Student: The target is a helix-turn-helix XRE domain protein from Desulfuromonadales.

Target sequence: MKRPDAKEMKRLRQEFFNDIEEGRITLAEATRRMRKILGMNRREYAEKVLKIGFETLQAVETGKGNPTLKTLKIIGAPFGLEVGFVRKKGE

Starting antibody Fv, numbered sequentially along each chain: VH: QVQLVQSGAEVKKPGSSVKVSCKASGGTFTRRRRHWVRQAPGQGLEYLGYIVPKNGYTNYNEKFKGRVTITADKSTSTAYMELSSLRSEDTAVYYCARADYYYGRPVDFYWGQGTMVTVSS VL: DVVMTQSPLSLPVTLGQPASISCRSSQSLLQDDGSTWFYWFQQRPGQSPRRLIYKISNRFSGVPDRFSGSGSGTDFTLKISRVEAEDVGVYYCMQETKPPYTFGQGTKLEIK

Co-folded model of the target and the binder:
Amino acid sequence: MKRPDAKEMKRLRQEFFNDIEEGRITLAEATRRMRKILGMNRREYAEKVLKIGFETLQAVETGKGNPTLKTLKIIGAPFGLEVGFVRKKGE
Amino acid sequence: QVQLVQSGAEVKKPGSSVKVSCKASGGTFTRRRRHWVRQAPGQGLEYLGYIVPKNGYTNYNEKFKGRVTITADKSTSTAYMELSSLRSEDTAVYYCARADYYYGRPVDFYWGQGTMVTVSS
Amino acid sequence: DVVMTQSPLSLPVTLGQPASISCRSSQSLLQDDGSTWFYWFQQRPGQSPRRLIYKISNRFSGVPDRFSGSGSGTDFTLKISRVEAEDVGVYYCMQETKPPYTFGQGTKLEIK
């Protein structure tokens, strides 16, 4: 069974946000992680949570597509994430 | 350039505690976790745990049965590792370490100079 | 705990020749998100460890290209294409996939 219980989901979310803040994961990795935290396959997540096409989500998760800003905002929203710029080195 | 400067060597008796400091210069202290690792004389590296200074999240190696406590002081850019109920097998060089990342890629991984802790009667 | 097993533990090498160090994990280090948090570190005599390789095969900045990493899942390899005198030291693999994070025992590289 892939779905974490409530305690495990809280831990996984905290580790995810720590990794995001630290810059440890790429956009593709973060996108896959968000759906795995919820225990959903790609089609379920795209259709039920994000309301976007399966191929659209697949492209982001594999690092292939050229996603629109709108798509990126949709992907980040369930986890309270926004789209912005970061400095290339340091902070 | 980032430097991690650790407190000086210590000689301790069995049953006591030691608290090693790790001060960061340069870079962002709060966004980078601090790892703690030790190396007994002539032996390999052993992981103790880490702290995320921004929110205090810690993860410890259960081998130490709650003897290790890792803390951070944001105002001084310093992380601390305290090991209690010391035994002779805790004699080791203790290192802190930090990785800096850019968009999923570590751009560097820094190690402190190490702190020798000797436990003897 | 994930056990990291290095071989060989001692590696005498002729200057200018290749060297190869193996690291095997007791569990797969491939994360659900496709990442593998696996490192190689070098520790020269009397010094702190220093970074060589991250995420299996990527060199940190300033690491000579004679160092290369490969592997997947449970099997990982560090190669030095032409050993130089400055390469003497102990090499450690480390996994940062599953807490507690663990190191291999170390491989001592020496010039014979």
């Amino acid at each position: 069974m892939k779905r974490p219980d409530a305690k495990e989901m809280k831990r996984l979310r905290q580790e995810f946000f720590n990794d995001i803040e630290e810059g440890r994961i790429t956009l593709a990795e973060a996108t896959r992680r968000m759906r795995k935290i919820l225990g959903m396959n790609r089609r379920e997540y795209a259709e039920k949570v994000l309301k976007i096409g399966f191929e659209t989500l697949q492209a982001v998760e594999t690092g292939k597509g050229n996603p629109t800003l709108k798509t990126l905002k949709i992907i980040g929203a369930p986890f309270g994430l926004e789209v912005g710029f970061v400095r290339k080195k340091g902070e | 350039q980032v430097q991690l400067v650790q407190s000086g060597a210590e000689v301790k008796k069995p049953g006591s505690s030691v608290k090693v400091s790790c001060k960061a210069s340069g870079g962002t202290f709060t966004r980078r976790r601090r790892h703690w690792v030790r190396q007994a004389p002539g032996q390999g590296l052993e992981y103790l745990g880490y702290i995320v200074p921004k929110n205090g999240y810690t993860n410890y190696n259960e081998k130490f049965k709650g003897r290790v406590t890792i803390t951070a002081d944001k105002s001084t850019s310093t992380a601390y590792m305290e090991l209690s109920s010391l035994r002779s097998e805790d004699t080791a060089v203790y290192y802190c370490a930090r990785a800096d990342y850019y968009y999923g890629r570590p751009v560097d991984f820094y190690w402190g100079q190490g702190t020798m802790v000797t436990v003897s009667s | 705990d994930v056990v990291m097993t290095q071989s060989p533990l001692s590696l005498p090498v002729t200057l200018g020749q290749p060297a190869s160090i193996s690291c095997r994990s007791s569990q797969s280090l491939l994360q659900d998100d496709g990442s593998t948090w696996f490192y190689w570190f070098q520790q020269r005599p009397g010094q702190s460890p220093r970074r060589l390789i991250y995420k299996i095969s990527n060199r940190f900045s300033g690491v000579p290209d004679r160092f290369s990493g490969s592997g997947s899942g449970t099997d990982f390899t560090l190669k030095i294409s032409r050993v130089e005198a400055e390469d003497v030291g102990v090499y450690y693999c480390m996994q940062e996939t599953k807490p507690p994070y663990t190191f291999g025992q170390g491989t001592k590289l020496e010039i014979k």

All structures and binding effects here are inferred by computation, not observed.

In the first round, I'm worried heavy-chain Y101N might wreck predicted binding. Should I be?

Tutor: Yes, binding is predicted to worsen. Tyr101, in CDR-H3, lies against target loop residues Gly23 and Arg24 and hydrogen-bonds to the arginine. Asparagine keeps only the packing on Arg24, probably because it is too small to cover the loop. The starting design remains our template, the best design so far.

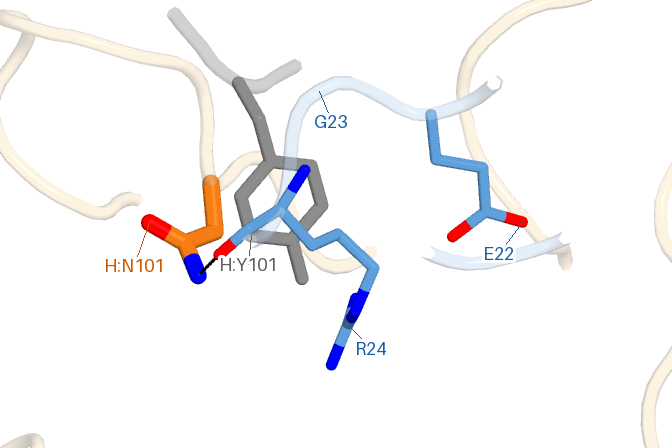
Heavy-chain Y101N beside target Glu22, Gly23 and Arg24, with the old side chain gray, the new one orange and the target residues blue. Only one of the repeated predictions is pictured each time, with dashes for its possible hydrogen bonds; some don't hold up in repeat predictions, and the text doesn't count them.

Student: Is the heavy-chain K54Q + Y101D variant predicted to bind less well than the template?

Tutor: Yes, far less well in the prediction, so it is dropped. Glutamine lacks the charge that lets CDR-H2 Lys54 form a salt bridge with target Glu21, and aspartate replaces the Tyr101 ring with an acid near target Glu22. Either could hurt, but this variant cannot be placed reliably on the target, so its contacts are unknown.

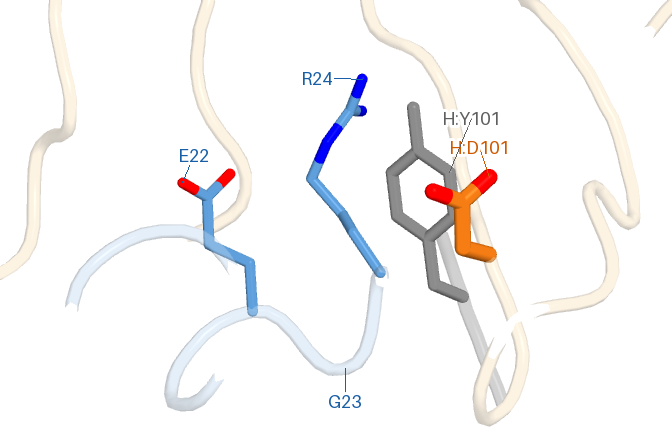
Heavy-chain Y101D, with target Glu22, Gly23 and Arg24.

Student: Should I expect light-chain Q31S to leave binding intact, or change it?

Tutor: Expect a change for the better. Neither glutamine nor serine at this CDR-L1 position keeps a steady hold on the target. Light-chain Asp33 ends up near the like-charged target Glu29, which hardly explains a gain. This variant becomes the template.

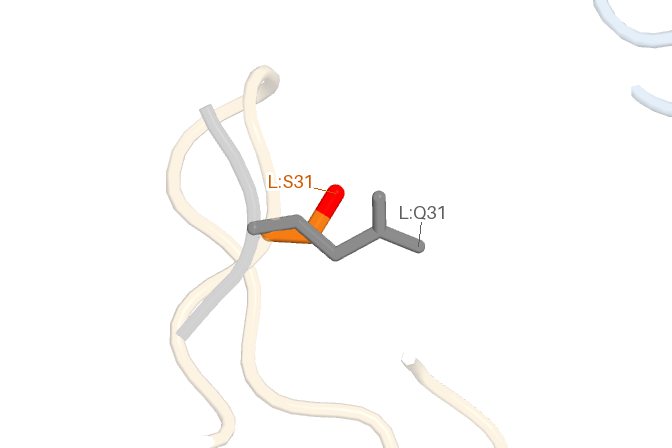
Light-chain Q31S, with no target residue near enough to draw.

Student: Should I worry that light-chain K55N might spoil modelled binding?

Tutor: Yes, predicted binding weakens. Lys55 in CDR-L2 forms a salt bridge with Glu29 on a target helix, while the shorter, neutral asparagine makes no lasting contact. Other contacts come and go, including a new backbone hydrogen bond between heavy-chain Tyr103 and target Gly23, but the gains apparently fail to replace the charge pair. Lys55 stays.

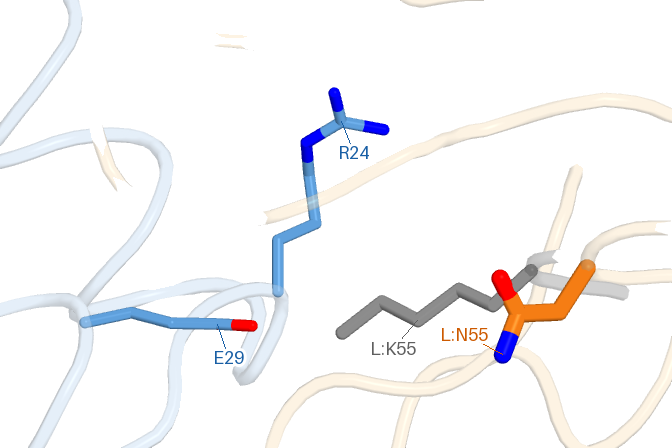
Light-chain K55N, with target Arg24 and Glu29.

Student: Is heavy-chain R33K expected to make a weaker binder than the template?

Tutor: Yes, it is computed to be weaker. This CDR-H1 arginine forms salt bridges with target Asp19 and Glu22 and rests against Glu22 and Arg24. Lysine loses both bridges and the packing, yet still sits near the positive Arg24. Heavy-chain Tyr101 also loses its hydrogen bond. Charge alone seems insufficient, perhaps because spanning two acids takes arginine's broad guanidinium group. The template keeps arginine.

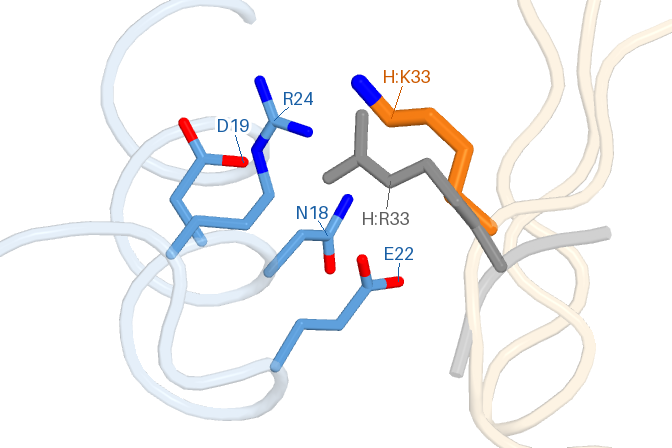
Heavy-chain R33K, with target Asn18, Asp19, Glu22 and Arg24.

Student: Should I expect heavy-chain R34M + light-chain E96Q to leave binding as it is, or shift it?

Tutor: It shifts predicted binding for the better, and both substitutions join the template. In CDR-L3, Gln96 hydrogen-bonds to target Arg24 where glutamate makes a salt bridge, so a neutral partner appears sufficient. Position 34 in CDR-H1 does not consistently touch the target either way. Elsewhere, light-chain Ser35 gains a hydrogen bond to target Glu29, and heavy-chain Arg32 loses one to the backbone of target Glu22. Neither substitution can take the credit alone.

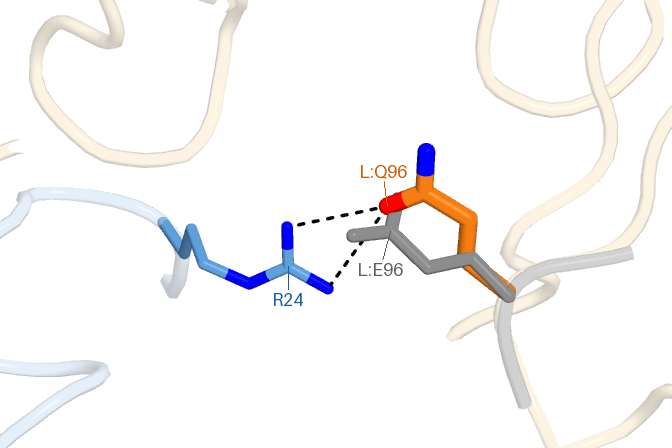
Light-chain E96Q, with target Arg24.

Student: I'm concerned heavy-chain R33Q + Y101V could damage computed binding. Should I be?

Tutor: Yes, binding is predicted to fall sharply, and the template stands. No trustworthy bound arrangement emerges, so I can only reason from what is removed. Glutamine cannot form the salt bridges to target Asp19 and Glu22, and valine has neither tyrosine's reach across target Glu22 to Arg24 nor its hydroxyl.

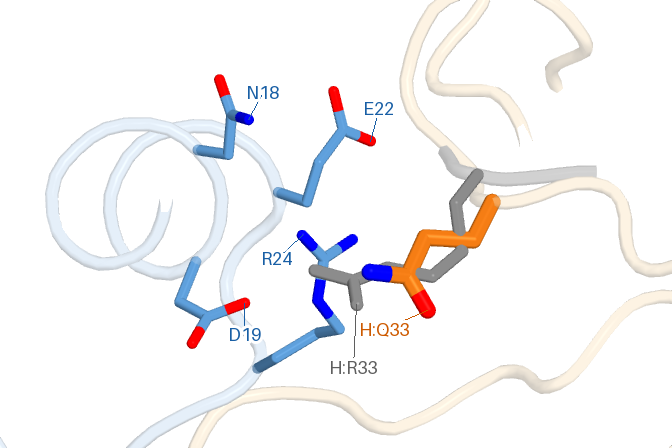
Heavy-chain R33Q, with target Asn18, Asp19, Glu22 and Arg24.

Student: Is the heavy-chain Y57N variant predicted to hold the target less well than the template?

Tutor: Yes, much less well, as modelled. Tyr57 in CDR-H2 lies against target helix residues Gln14 and Glu15 and hydrogen-bonds to Glu15. Asparagine trades all that for a hydrogen bond to target Asn18. With only one substitution in this round, the result suggests that a small polar contact cannot stand in for a ring lying along the helix. Tyr57 is kept.

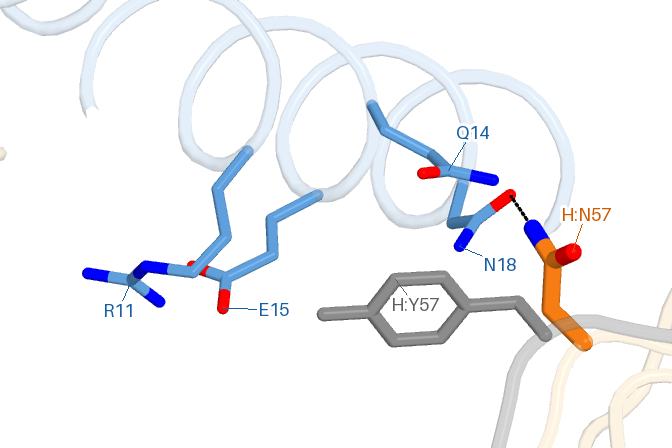
Heavy-chain Y57N, with target Arg11, Gln14, Glu15 and Asn18.

Student: Should I expect light-chain G34Y to preserve binding, or alter it?

Tutor: Expect it to alter binding for the worse. Gly34 in CDR-L1 only grazes target Arg32, and tyrosine merely brushes Arg32 and Lys36. The contacts don't explain the loss, though the loop may need glycine's backbone freedom. Glycine stays.

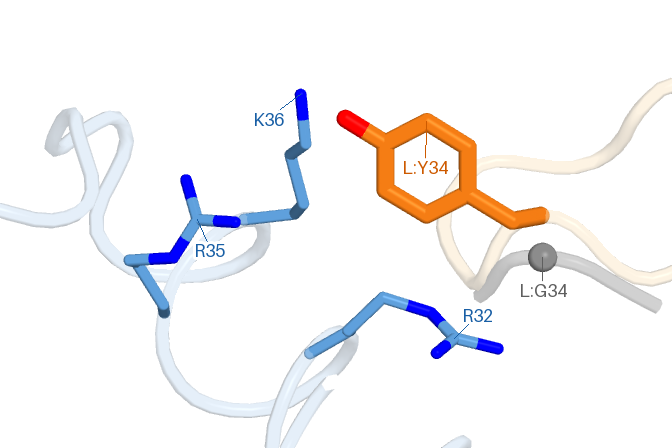
Light-chain G34Y, with target Arg32, Arg35 and Lys36.

Student: Is there reason to fear that heavy-chain Y102F + R105K harms modelled binding?

Tutor: No, predicted binding is about the same. Both sit in CDR-H3. Phenylalanine keeps tyrosine's packing against target Lys88, though not Lys89, and Lys105 gives up only arginine's glancing touch on target Gly23. The hydroxyl and guanidinium seem dispensable here, but with no gain the template is unchanged.

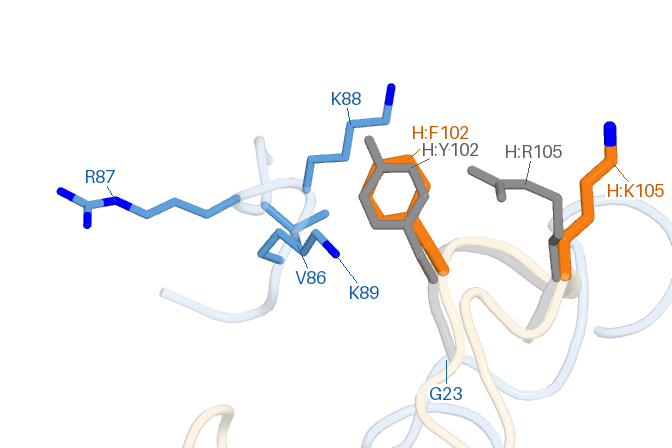
Heavy-chain Y102F + R105K, with target Gly23 and Val86 through Lys89.

Student: Is heavy-chain V52Q + light-chain W37D predicted to bind less well than the template?

Tutor: Yes, by a wide computed margin, so neither is kept. In CDR-H2, Gln52 retains valine's contact with target Asn18 and adds Glu22. In CDR-L1, Asp37 swaps tryptophan's packing on target Arg24 and Ile25 for a salt bridge to Arg24. Light-chain Ser35 also loses its hydrogen bond. The new charge pair may be poor compensation for a broad aromatic surface, though V52Q could share the blame.

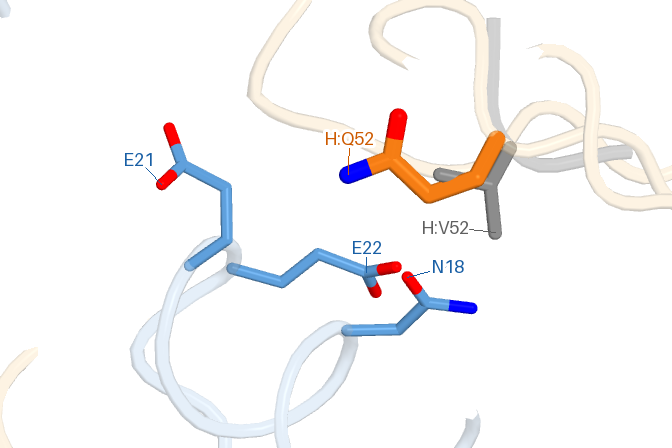
Heavy-chain V52Q, with target Asn18, Glu21 and Glu22.

Student: Is heavy-chain G104I + light-chain D33Y expected to leave binding intact, or change it?

Tutor: It changes computed binding greatly for the worse, and the template holds. Ile104 in CDR-H3 keeps glycine's backbone hydrogen bond with target Gly23 and adds packing on Arg24 through Thr26. In CDR-L1, Tyr33 rests on target Arg33 and Lys36, but loses aspartate's salt bridge to target Arg33 and its backbone hydrogen bond to target Arg32. Those lost polar contacts, crowding from isoleucine, or both could be responsible.

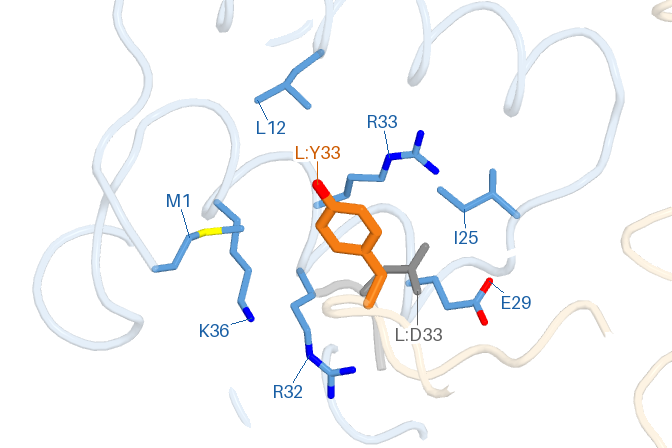
Light-chain D33Y, with target residues including Glu29, Arg32, Arg33 and Lys36.

Student: I'm worried heavy-chain V52I + Y101R might hurt predicted binding. Should I be?

Tutor: Yes, predicted binding is far worse, and the pair is discarded. The complex has no dependable arrangement. Isoleucine enlarges the valine that touches target Asn18, while arginine would replace the ring against target Arg24 with a like charge. Repulsion is plausible but unproven.

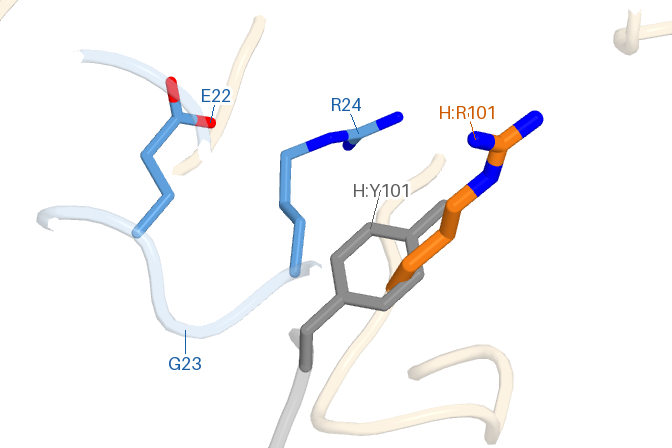
Heavy-chain Y101R, with target Glu22, Gly23 and Arg24.

Student: Is the heavy-chain Y103N + light-chain F38L variant predicted to bind less well than the template?

Tutor: No, it is predicted to bind better, giving a new template. In CDR-H3, Tyr103 has a backbone hydrogen bond with target Gly23, whereas asparagine only skims Gly23, Thr26 and Leu27. Position 38 in CDR-L1 has no consistent target contact before or after. Heavy-chain Thr28 picks up a hydrogen bond to target Glu91, but the local contacts don't account for the gain or show which substitution matters.

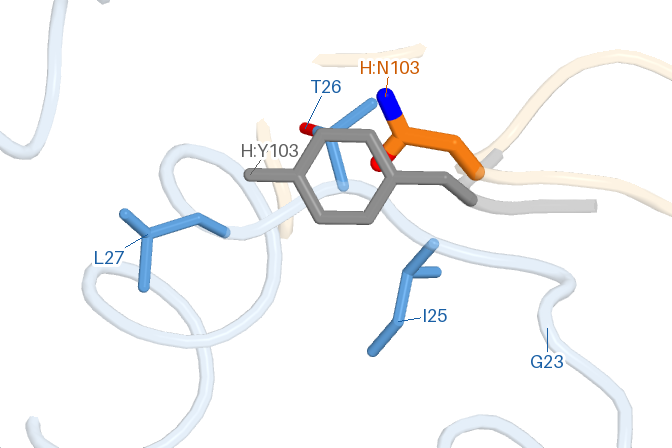
Heavy-chain Y103N, with target Gly23, Ile25, Thr26 and Leu27.

Student: Should I expect heavy-chain N55Y + light-chain S35Y to leave binding alone, or change it?

Tutor: Expect a change for the worse, so the pair is set aside. In CDR-H2, Tyr55 exchanges a hydrogen bond to target Asn18 for one to Glu21, plus packing on Gln14 and Glu21. In CDR-L1, Tyr35 leans on target Glu29 without serine's hydrogen bond. Heavy-chain Thr28 and Arg31 also release target Glu91, so the added bulk may shift the fit.

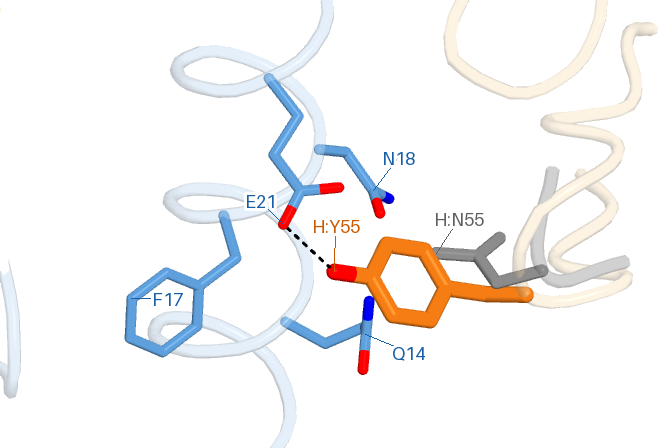
Heavy-chain N55Y, with target Gln14, Phe17, Asn18 and Glu21.

Student: Should I worry that heavy-chain Y101H + light-chain D32Y might undermine computed binding?

Tutor: Yes, binding is predicted to weaken, so neither is adopted. His101 still meets target Gly23 and Arg24 but loses the hydrogen bond and the Glu22 contact. Tyr32 in CDR-L1 extends aspartate's contact with target Lys36 to target Met1, Leu12 and Arg33, while the heavy chain's polar links to target Glu91 disappear. The extra packing apparently cannot offset the losses.

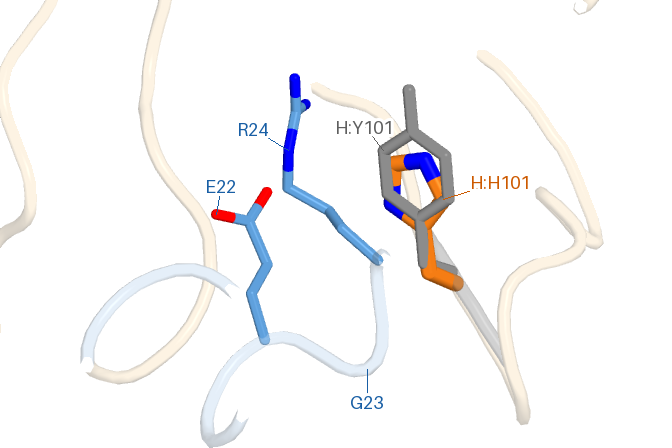
Heavy-chain Y101H, with target Glu22, Gly23 and Arg24.

Student: Is heavy-chain Y50A + light-chain S35R predicted to be a poorer binder than the template?

Tutor: Yes, modelled binding declines. Light-chain Arg35 replaces serine's hydrogen bond to target Glu29 with a salt bridge, but light-chain Lys55 loses its own bridge to that acid, suggesting competition. Position 50 in CDR-H2 has no lasting hold on the target either way, though its ring may support the binding loops. The template stays.

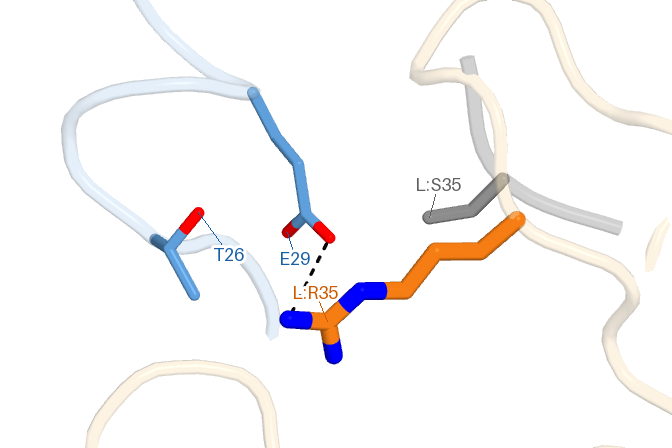
Light-chain S35R, with target Thr26 and Glu29.

Student: Which design comes out best overall?

Tutor: The one with heavy-chain R34M + Y103N and light-chain Q31S + F38L + E96Q. It is predicted to bind far better than the start, with moderate confidence in its interface.

Final design: VH: QVQLVQSGAEVKKPGSSVKVSCKASGGTFTRRRMHWVRQAPGQGLEYLGYIVPKNGYTNYNEKFKGRVTITADKSTSTAYMELSSLRSEDTAVYYCARADYYNGRPVDFYWGQGTMVTVSS VL: DVVMTQSPLSLPVTLGQPASISCRSSQSLLSDDGSTWLYWFQQRPGQSPRRLIYKISNRFSGVPDRFSGSGSGTDFTLKISRVEAEDVGVYYCMQQTKPPYTFGQGTKLEIK

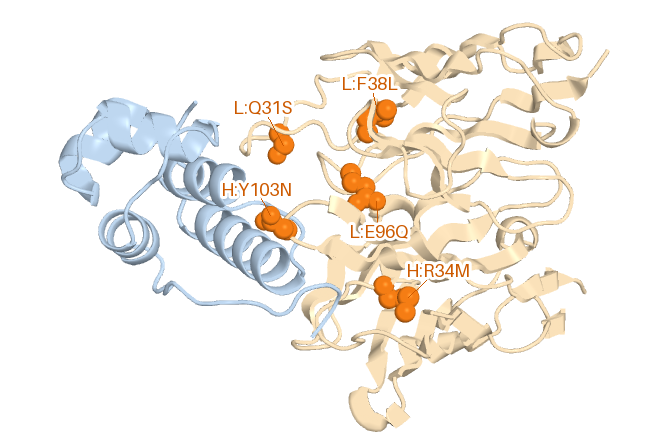
The final complex, with the target pale blue, the binder pale orange and the side chains that differ from the start as orange spheres.

Student: What does this target want from a binder?

Tutor: The predictions favor aromatic cover: heavy-chain Tyr101 and light-chain Trp37 around target Arg24, and heavy-chain Tyr57 on target Gln14 and Glu15. They also favor matched charges: heavy-chain Arg33 for target Asp19 and Glu22, light-chain Lys55 for target Glu29, heavy-chain Lys54 for target Glu21, and light-chain Asp33 for target Arg33. The evidence for Trp37, Lys54 and Asp33 is less certain because it comes from paired substitutions.

They favor keeping light-chain positions 34 and 35 small, and argue against shrinking those rings, swapping heavy-chain Arg33 even for lysine, or adding bulk just to touch more of the target. The predicted gains come from changing the surrounding residues while keeping these anchors.